Side-chain edits in a nanobody designed against a YCII-related protein

The target was a YCII-related domain-containing protein from Ktedonobacteria, possibly a single domain of it. The site combined acidic loops with neighbouring strands and helices. All structures and effects on binding described here were computed, and none was tested experimentally.

Target sequence: MFDIPENMIVYYLRLLKRGPNWTPEETPELEQLQSAHLAYGQKLRAEGKLIINGPLIDNGYLRGCGIFRTASLEEAQALSDADPAVQAGRLVSEVHPWMTFKGIFPD

Starting nanobody: QVQLVESGGGLVQAGGSLRLSCAASGFTIGYGEMHWYRQAPGKEREWVAAIDGSDEETHYADSVKGRFTISRDNAKNTVYLQMNSLKPEDTAVYYCNVRRFGGGFGRDSYWGQGTQVTVSA

Predicted starting complex, target first:
């Protein structure tokens, strides 16, 4: 495994993008999906798994990003894939190991 | 604070063209999903076209594809709908709409007052 410098820590950066079932028109069903997506993010934040997240407000192909605090890339990817919007194909997620300085995020 | 004002509607013969404008204030048009909708008398409001914020990708309802073009002018903070080959069934009030993120990451929706388009046979 990559040897992490003592002053650094690895988190997992999630990028959310338009998925294969994305559509420009919004329907009541898609509004319900959006609510479930937001609730899932709130759940992950409450569990301490998702440190911070938010939408990209320029409304393009990239839709949002977030930082996972998990034991592994595999755990972060699994949590991201369980998102209702990802399950429905409205979004697709990528997760990458992301290194930064210790102490940047509050515990 | 967010305001959308449509203009450019009118009476036109079938086969003609009109250009609708939607002047936006209170936000930068690149930070919202901009849409056109229309509502014919006695019918429900239907989606017509959309233009994305950052990549300017455009999308159209099947009923207008190939005839209508949505575009924007960032310097004027304005979205346009060029309507060509107009048909009587295009007769409607046309509404500009923006969806943008609000608090809690929900999406807020704002509507203009509408502009009437009437296409005579």

Residues were numbered sequentially along each chain, without an antibody numbering scheme. The target offered nonpolar surface at Trp22, Pro24, Pro55 and Ile57, negative charge at Glu26, Glu31 and Asp58, and positive charge at Arg18 and Arg63. Each variant was built on and compared with the template, the best design so far, initially the starting nanobody.

The first variant had methionine in place of Asp55, threonine in place of Phe105 and valine in place of Gly106. Phe105 had rested on the target's Asn53, Gly54 and Pro55, while the other two made only glancing contact. This binder was predicted to underperform the template by far. It could not be placed reliably, perhaps because threonine was too small to cover the strand as the ring had.

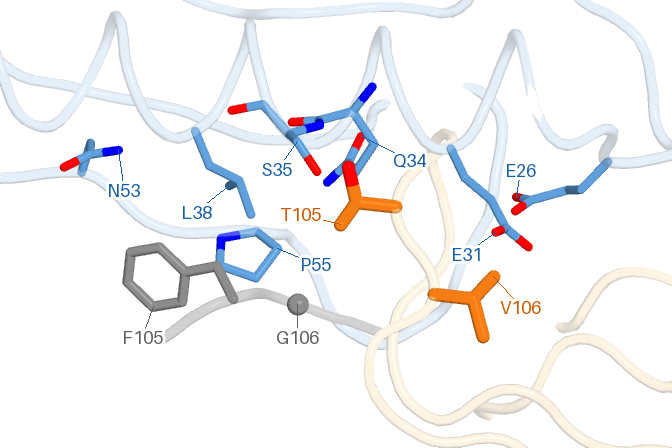
Threonine for Phe105 and valine for Gly106, overlaid on the template's pose near target Asn53, Pro55 and Leu38, with old side chains gray, new ones orange and target residues blue. Each close-up shows one of several predicted models, with close polar atoms joined by dashes; the text goes by what most predictions agree on, which may be fewer bonds.

Next came asparagine in place of Ser54 and tryptophan in place of Arg99. Ser54 had hydrogen-bonded to the target's backbone at Asp58 and Gly60, and Arg99 had formed a salt bridge with its Glu26. Versus the template, modelled binding was much worse. No dependable arrangement emerged, plausibly because tryptophan could not supply the charge that paired with the acidic loop.

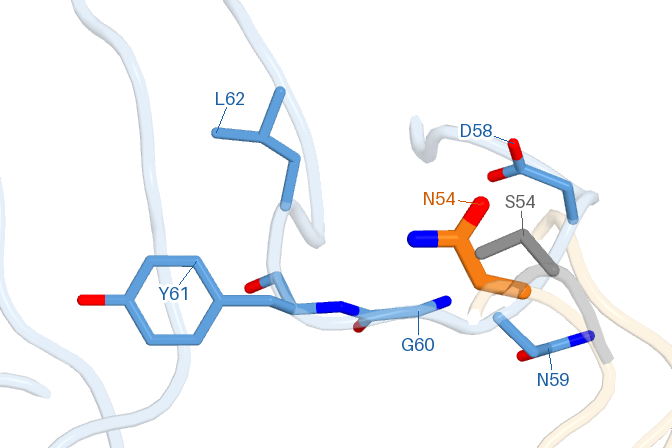
Asparagine for Ser54, overlaid on the template's pose beside target Asp58, Asn59 and Gly60.

Another variant carried arginine in place of Glu33 and isoleucine in place of Asp52. Glu33 had paired with the target's Arg63 but lay near its like-charged Glu26, and Asp52 had paired with its Arg18. With these edits, the binder was expected to hold the target more firmly, and it became the template. Arg33 now bridged to Glu26, despite the nearby Arg63 and Arg90, and Ile52 lay against Trp22 and Asn59. The binder's Arg99 reached target Glu31, although Tyr31 lost its packing on Ile57 and Ser54 loosened from Asp58. Matching Glu26's charge and covering Trp22 may both have helped.

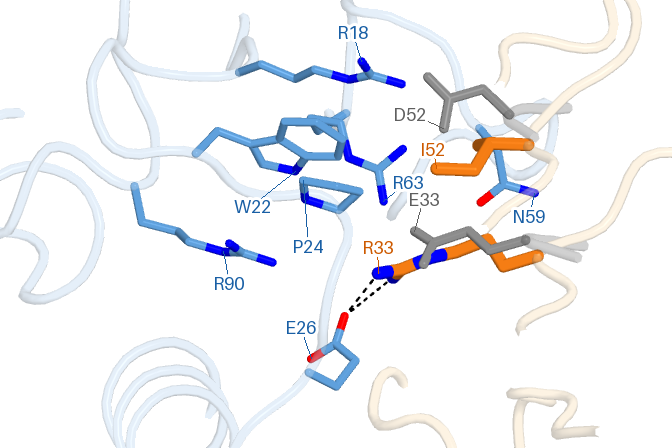
Arginine for Glu33 and isoleucine for Asp52, with target Arg18, Trp22, Glu26 and Arg63.

Leucine in place of Ile52 was then combined with glutamine in place of Glu57 and tyrosine in place of Arg99. The old residues had respectively covered the target's Trp22 and Asn59, paired with Arg18 and paired with Glu31. This binder was predicted to engage the target far less tightly than the template did. Its position was uncertain, and the removal of charged partners for both Arg18 and Glu31 was a likely cause.

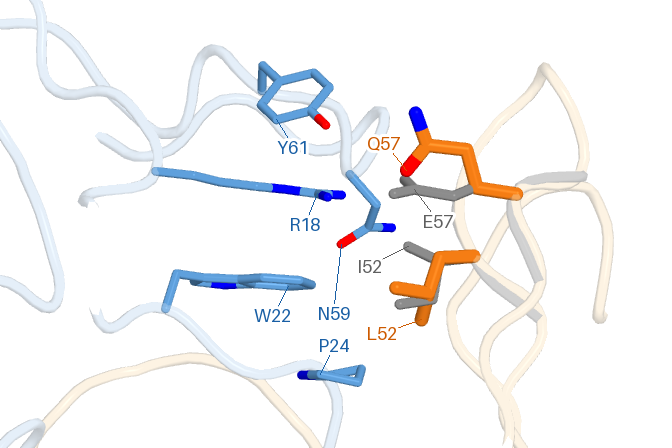
Leucine for Ile52 and glutamine for Glu57, overlaid on the template's pose near target Arg18 and Trp22.

The fifth variant had isoleucine in place of Gly30, which had no steady contact, and serine in place of Arg107, which had hydrogen-bonded to the target's Asn59 while lying close to its Arg63. Its computed binding surpassed that of the template, and both edits were kept. Ile30 made no lasting contact and Ser107 only grazed Glu26, but the binder's Arg33 and His35 settled against Glu26 and Tyr31 returned to Ile57. Removing a positive charge near Arg63 may have let these neighbours seat better.

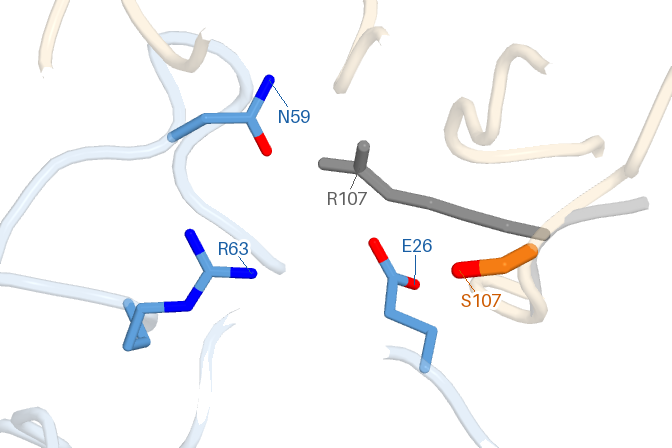
Serine for Arg107, with target Glu26, Asn59 and Arg63.

Glutamate in place of Gly32 followed, with asparagine in place of Ile52. Gly32 had brushed the target's Asn59, and Ile52 had leaned on its Trp22. Upon these edits, the complex was predicted to form far less readily. Asn52 only skimmed Trp22, the binder's Tyr31 slid from Ile57 to Asp58, and Arg33 lost its packing on Glu26 and its hydrogen bond to Asn59. Poorer nonpolar cover and added bulk in CDR1 were both possible causes.

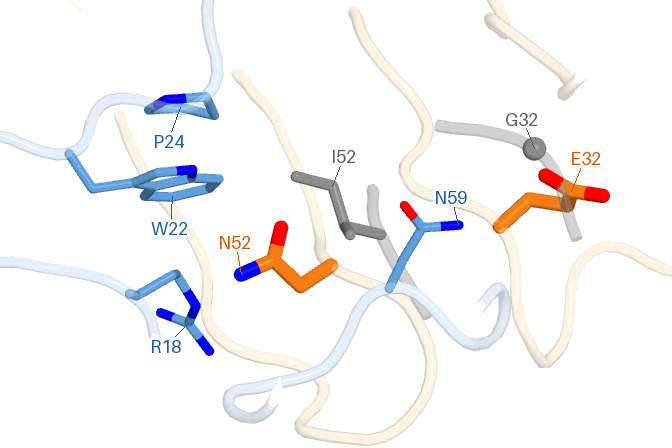
Asparagine for Ile52 and glutamate for Gly32, with target Trp22 and Asn59.

In CDR3, tyrosine in place of Phe101 was tried with glycine in place of Phe105 and tyrosine in place of Ser107. Phe101 had covered the target's Pro55 and Ile57, Phe105 the strand from Asn53 to Pro55, and Ser107 had grazed Glu26. The resulting binder greatly underperformed the template in the predictions. Tyr101 retained Pro55, Tyr107 met Gln34 and Gly105 merely brushed Leu38, while the binder's Arg33 and His35 lost contacts with Glu26. Leaving the strand uncovered probably contributed.

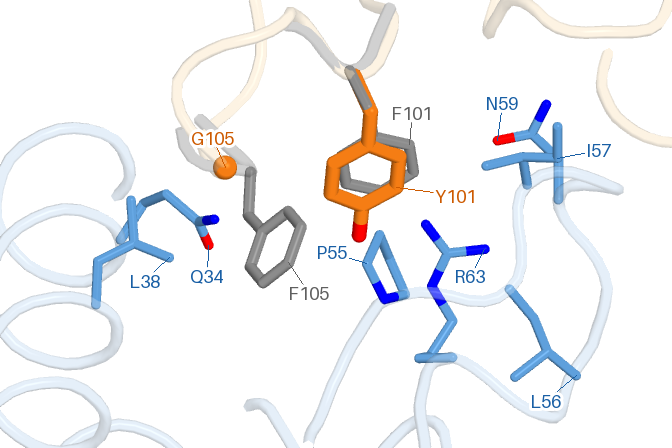
Tyrosine for Phe101 and glycine for Phe105, with target Leu38, Pro55 and Ile57.

The eighth variant paired glutamate in place of Ile52 with tyrosine in place of Phe101, changing the residues that lay on the target's Trp22 and on its Pro55 and Ile57. Versus the template, it was expected to bind much worse. The complex had no trustworthy geometry. A charged carboxylate may have been a poor neighbour for Trp22, though the two edits could not be separated here.

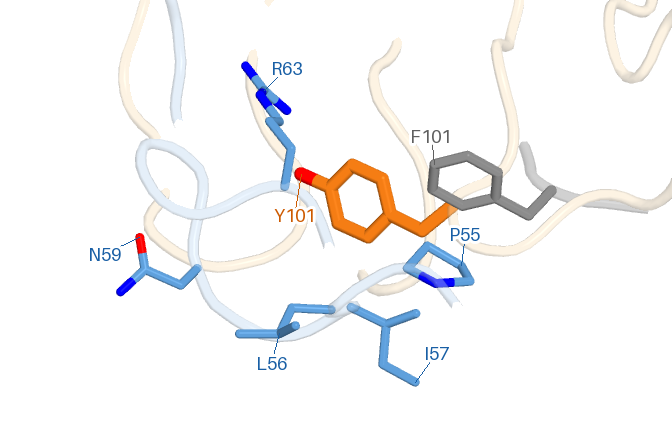
Tyrosine for Phe101, with target Pro55, Ile57 and Arg63.

Glutamate in place of Gly32 was next joined by valine in place of both Ile52 and Ser107. The old residues had respectively brushed the target's Asn59, rested on Trp22 and grazed Glu26. With these edits, the modelled binder held the target far less firmly. Val52 reached Asn59 but no longer packed against Trp22, Val107 found no steady partner, and the binder's His35 lost its hydrogen bond to Glu26. Tyr31 again moved from Ile57 to Asp58, suggesting that the shared glutamate displaced CDR1.

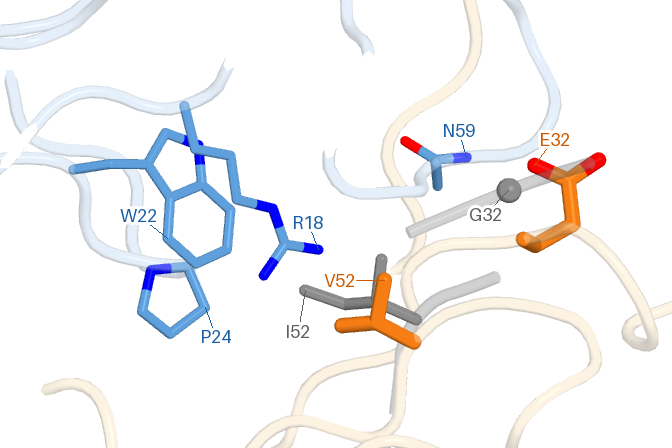
Valine for Ile52 and glutamate for Gly32, with target Trp22 and Asn59.

The tenth variant had tryptophan in place of Tyr31, leucine in place of Arg33 and asparagine in place of Ser107. Tyr31 had contacted the target's Ile57 and Asn59, Arg33 had bonded to Glu26 and Asn59, and Ser107 had lain at the edge of Glu26. This binder was predicted to engage the target much less tightly than the template did. It found no clear placement, possibly because leucine offered neither charge nor hydrogen bonds.

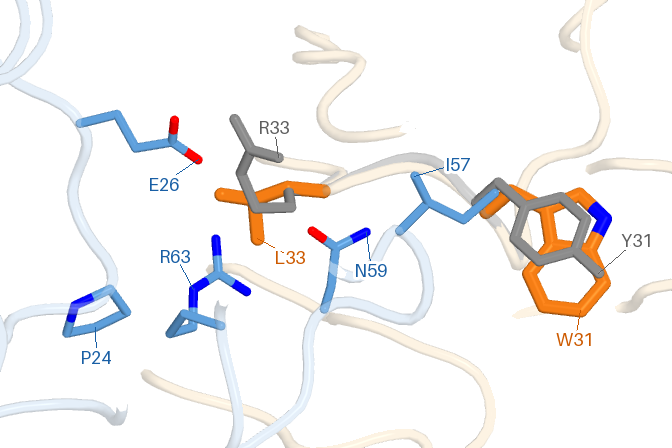
Tryptophan for Tyr31 and leucine for Arg33, overlaid on the template's pose near target Glu26, Ile57 and Asn59.

Tyrosine in place of Phe101 was then tested with histidine in place of Phe105, altering both rings that flanked the target's Pro55. Predicted binding trailed that of the template. Tyr101 kept only Ile57, and His105 left the strand for a faint contact with the target's Ser35. The smaller, more polar histidine probably suited the glycine and proline surface less well.

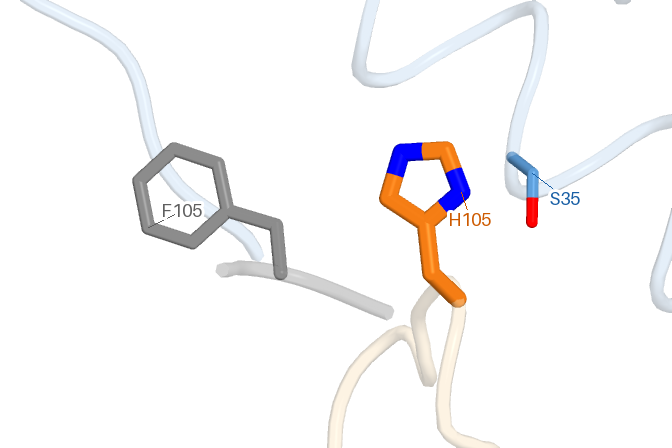
Histidine for Phe105, with the template overlaid on the variant's pose near target Ser35.

Phenylalanine in place of Arg33 came next, also with tyrosine in place of Phe101. Arg33 had held the target's Glu26 and Asn59, and Phe101 its Pro55 and Ile57. Upon these edits, the complex was expected to form much less readily. Its arrangement was unresolved, consistent with an uncharged ring being unable to replace arginine against Glu26.

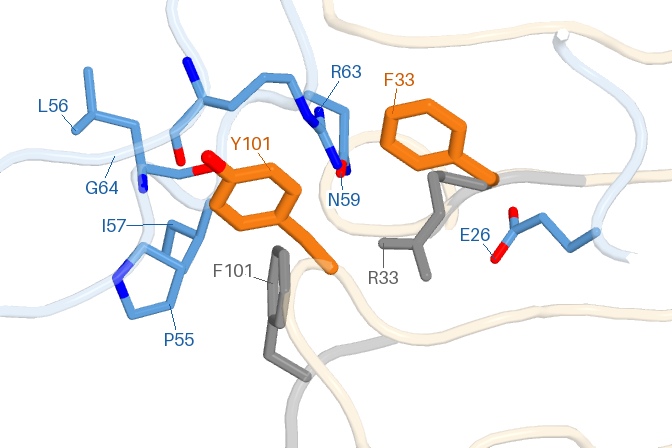
Tyrosine for Phe101 and phenylalanine for Arg33, overlaid on the template's pose near target Glu26, Pro55 and Ile57.

A further variant bore leucine in place of Arg33 and arginine in place of His35, both of which had bonded to the target's Glu26. This binder was computed to underperform the template by a wide margin. No credible placement resulted, suggesting that a positive charge two positions along could not make up for the original pair.

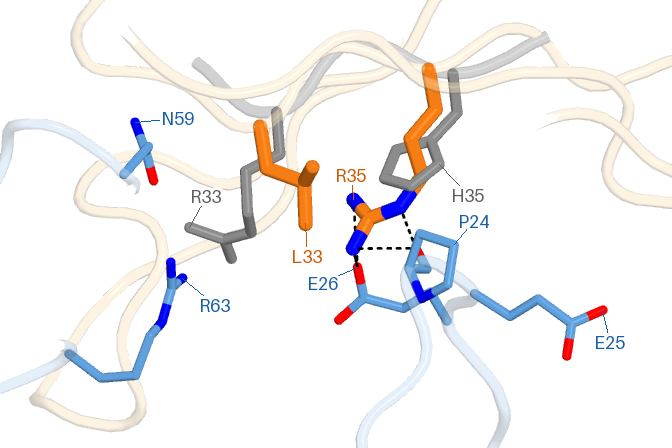
Leucine for Arg33 and arginine for His35, with target Pro24, Glu25 and Glu26.

Glutamate in place of Tyr31 was combined with phenylalanine in place of Gly53 and arginine in place of Gly104. Tyr31 had covered the target's Ile57, Gly53 had skirted Asp58 and Asn59, and Gly104 had brushed Leu38. Versus the template, predicted binding was far worse. The binder could not be positioned with confidence. It may have suffered from charge beside Ile57, from crowding where the glycines had been, or from both.

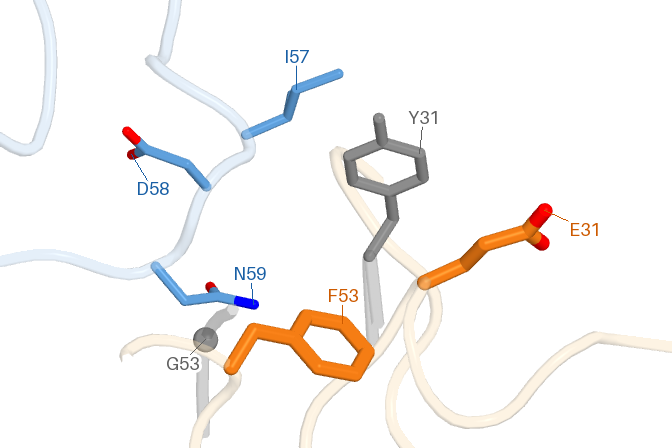
Glutamate for Tyr31 and phenylalanine for Gly53, with target Ile57, Asp58 and Asn59.

The fifteenth variant had threonine in place of Ser54, by now only loosely touching the target's Asp58, and tyrosine in place of Phe101, which lay on its Pro55 and Ile57. With these edits, the binder was predicted to hold the target more firmly, and it became the template. Thr54 packed against Asp58 and restored the hydrogen bond between their backbones. Tyr101 kept both nonpolar contacts and added a hydrogen bond to Arg63. Either edit could have supplied the gain, and the earlier losses with Tyr101 probably owed more to its accompanying edits.

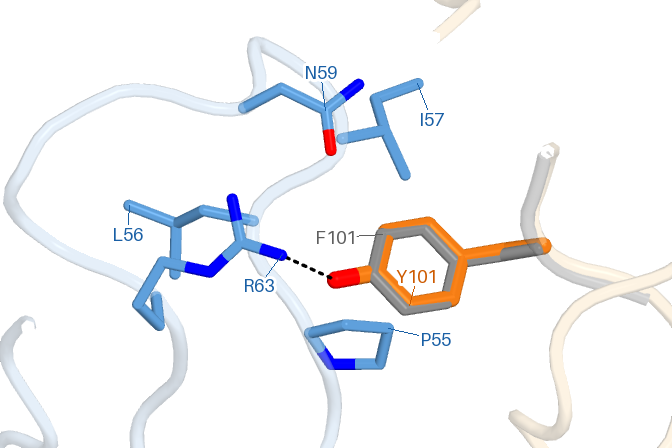
Tyrosine for Phe101, with target Pro55, Ile57 and Arg63.

Aspartate in place of Thr28, alanine in place of Gly32 and glycine in place of Glu56 were then introduced together. Of the old residues, only Gly32 had a steady contact, a light one with the target's Asn59. This binder was expected to engage the target more tightly than the template did, and the edits were kept. Ala32 still only brushed Asn59 and the others made no lasting contact, so the contacts did not explain the gain.

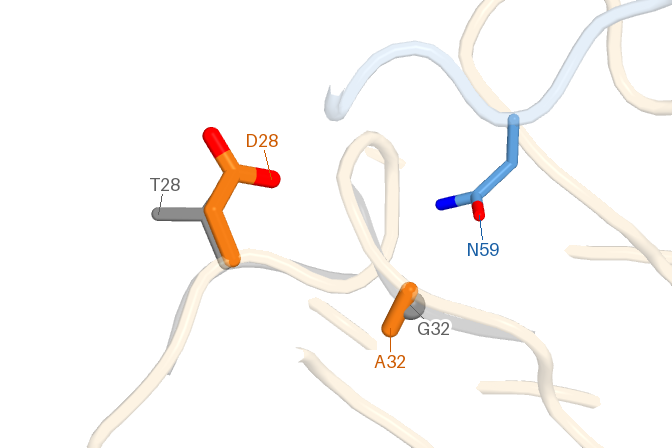
Alanine for Gly32 and aspartate for Thr28, with target Asn59.

This last variant was the best overall, with a confidently modelled interface and predicted binding far better than at the start.

Final nanobody: QVQLVESGGGLVQAGGSLRLSCAASGFDIIYARMHWYRQAPGKEREWVAAIIGTDGETHYADSVKGRFTISRDNAKNTVYLQMNSLKPEDTAVYYCNVRRYGGGFGSDSYWGQGTQVTVSA

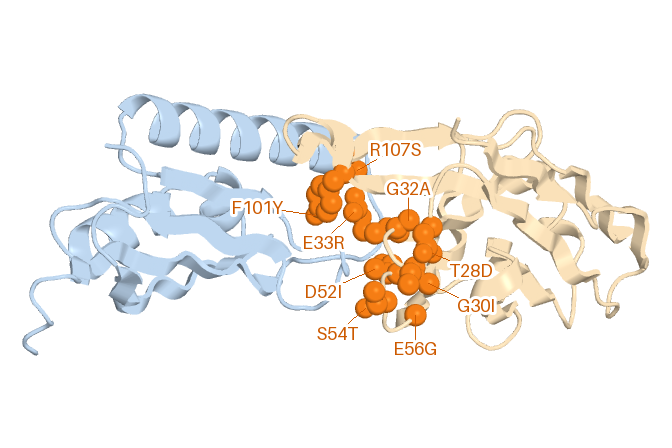
The final complex, with the target pale blue, the binder pale orange and side chains that differ from the start as orange spheres.

The predictions favored arginine at binder positions 33 and 99 and histidine at 35, facing the target's Glu26 and Glu31, with Glu57 opposite its Arg18. They favored aromatic cover from the binder's Tyr31, Tyr101 and Phe105 over the target's Ile57, Pro55 and adjoining strand, with the Tyr101 hydroxyl reaching Arg63. Ile52, His59 and the framework residue Trp47 covered the target's loop from Trp22 to Glu25, while Thr54 paired with the backbone of Asp58. Small residues suited binder positions 32 and 107. Because edits always came in groups, each preference remained an inference, but the predictions argued against uncharged residues at 33 or 99, glutamate at 32, any of the tested replacements for Ile52, and smaller or more polar side chains at 105.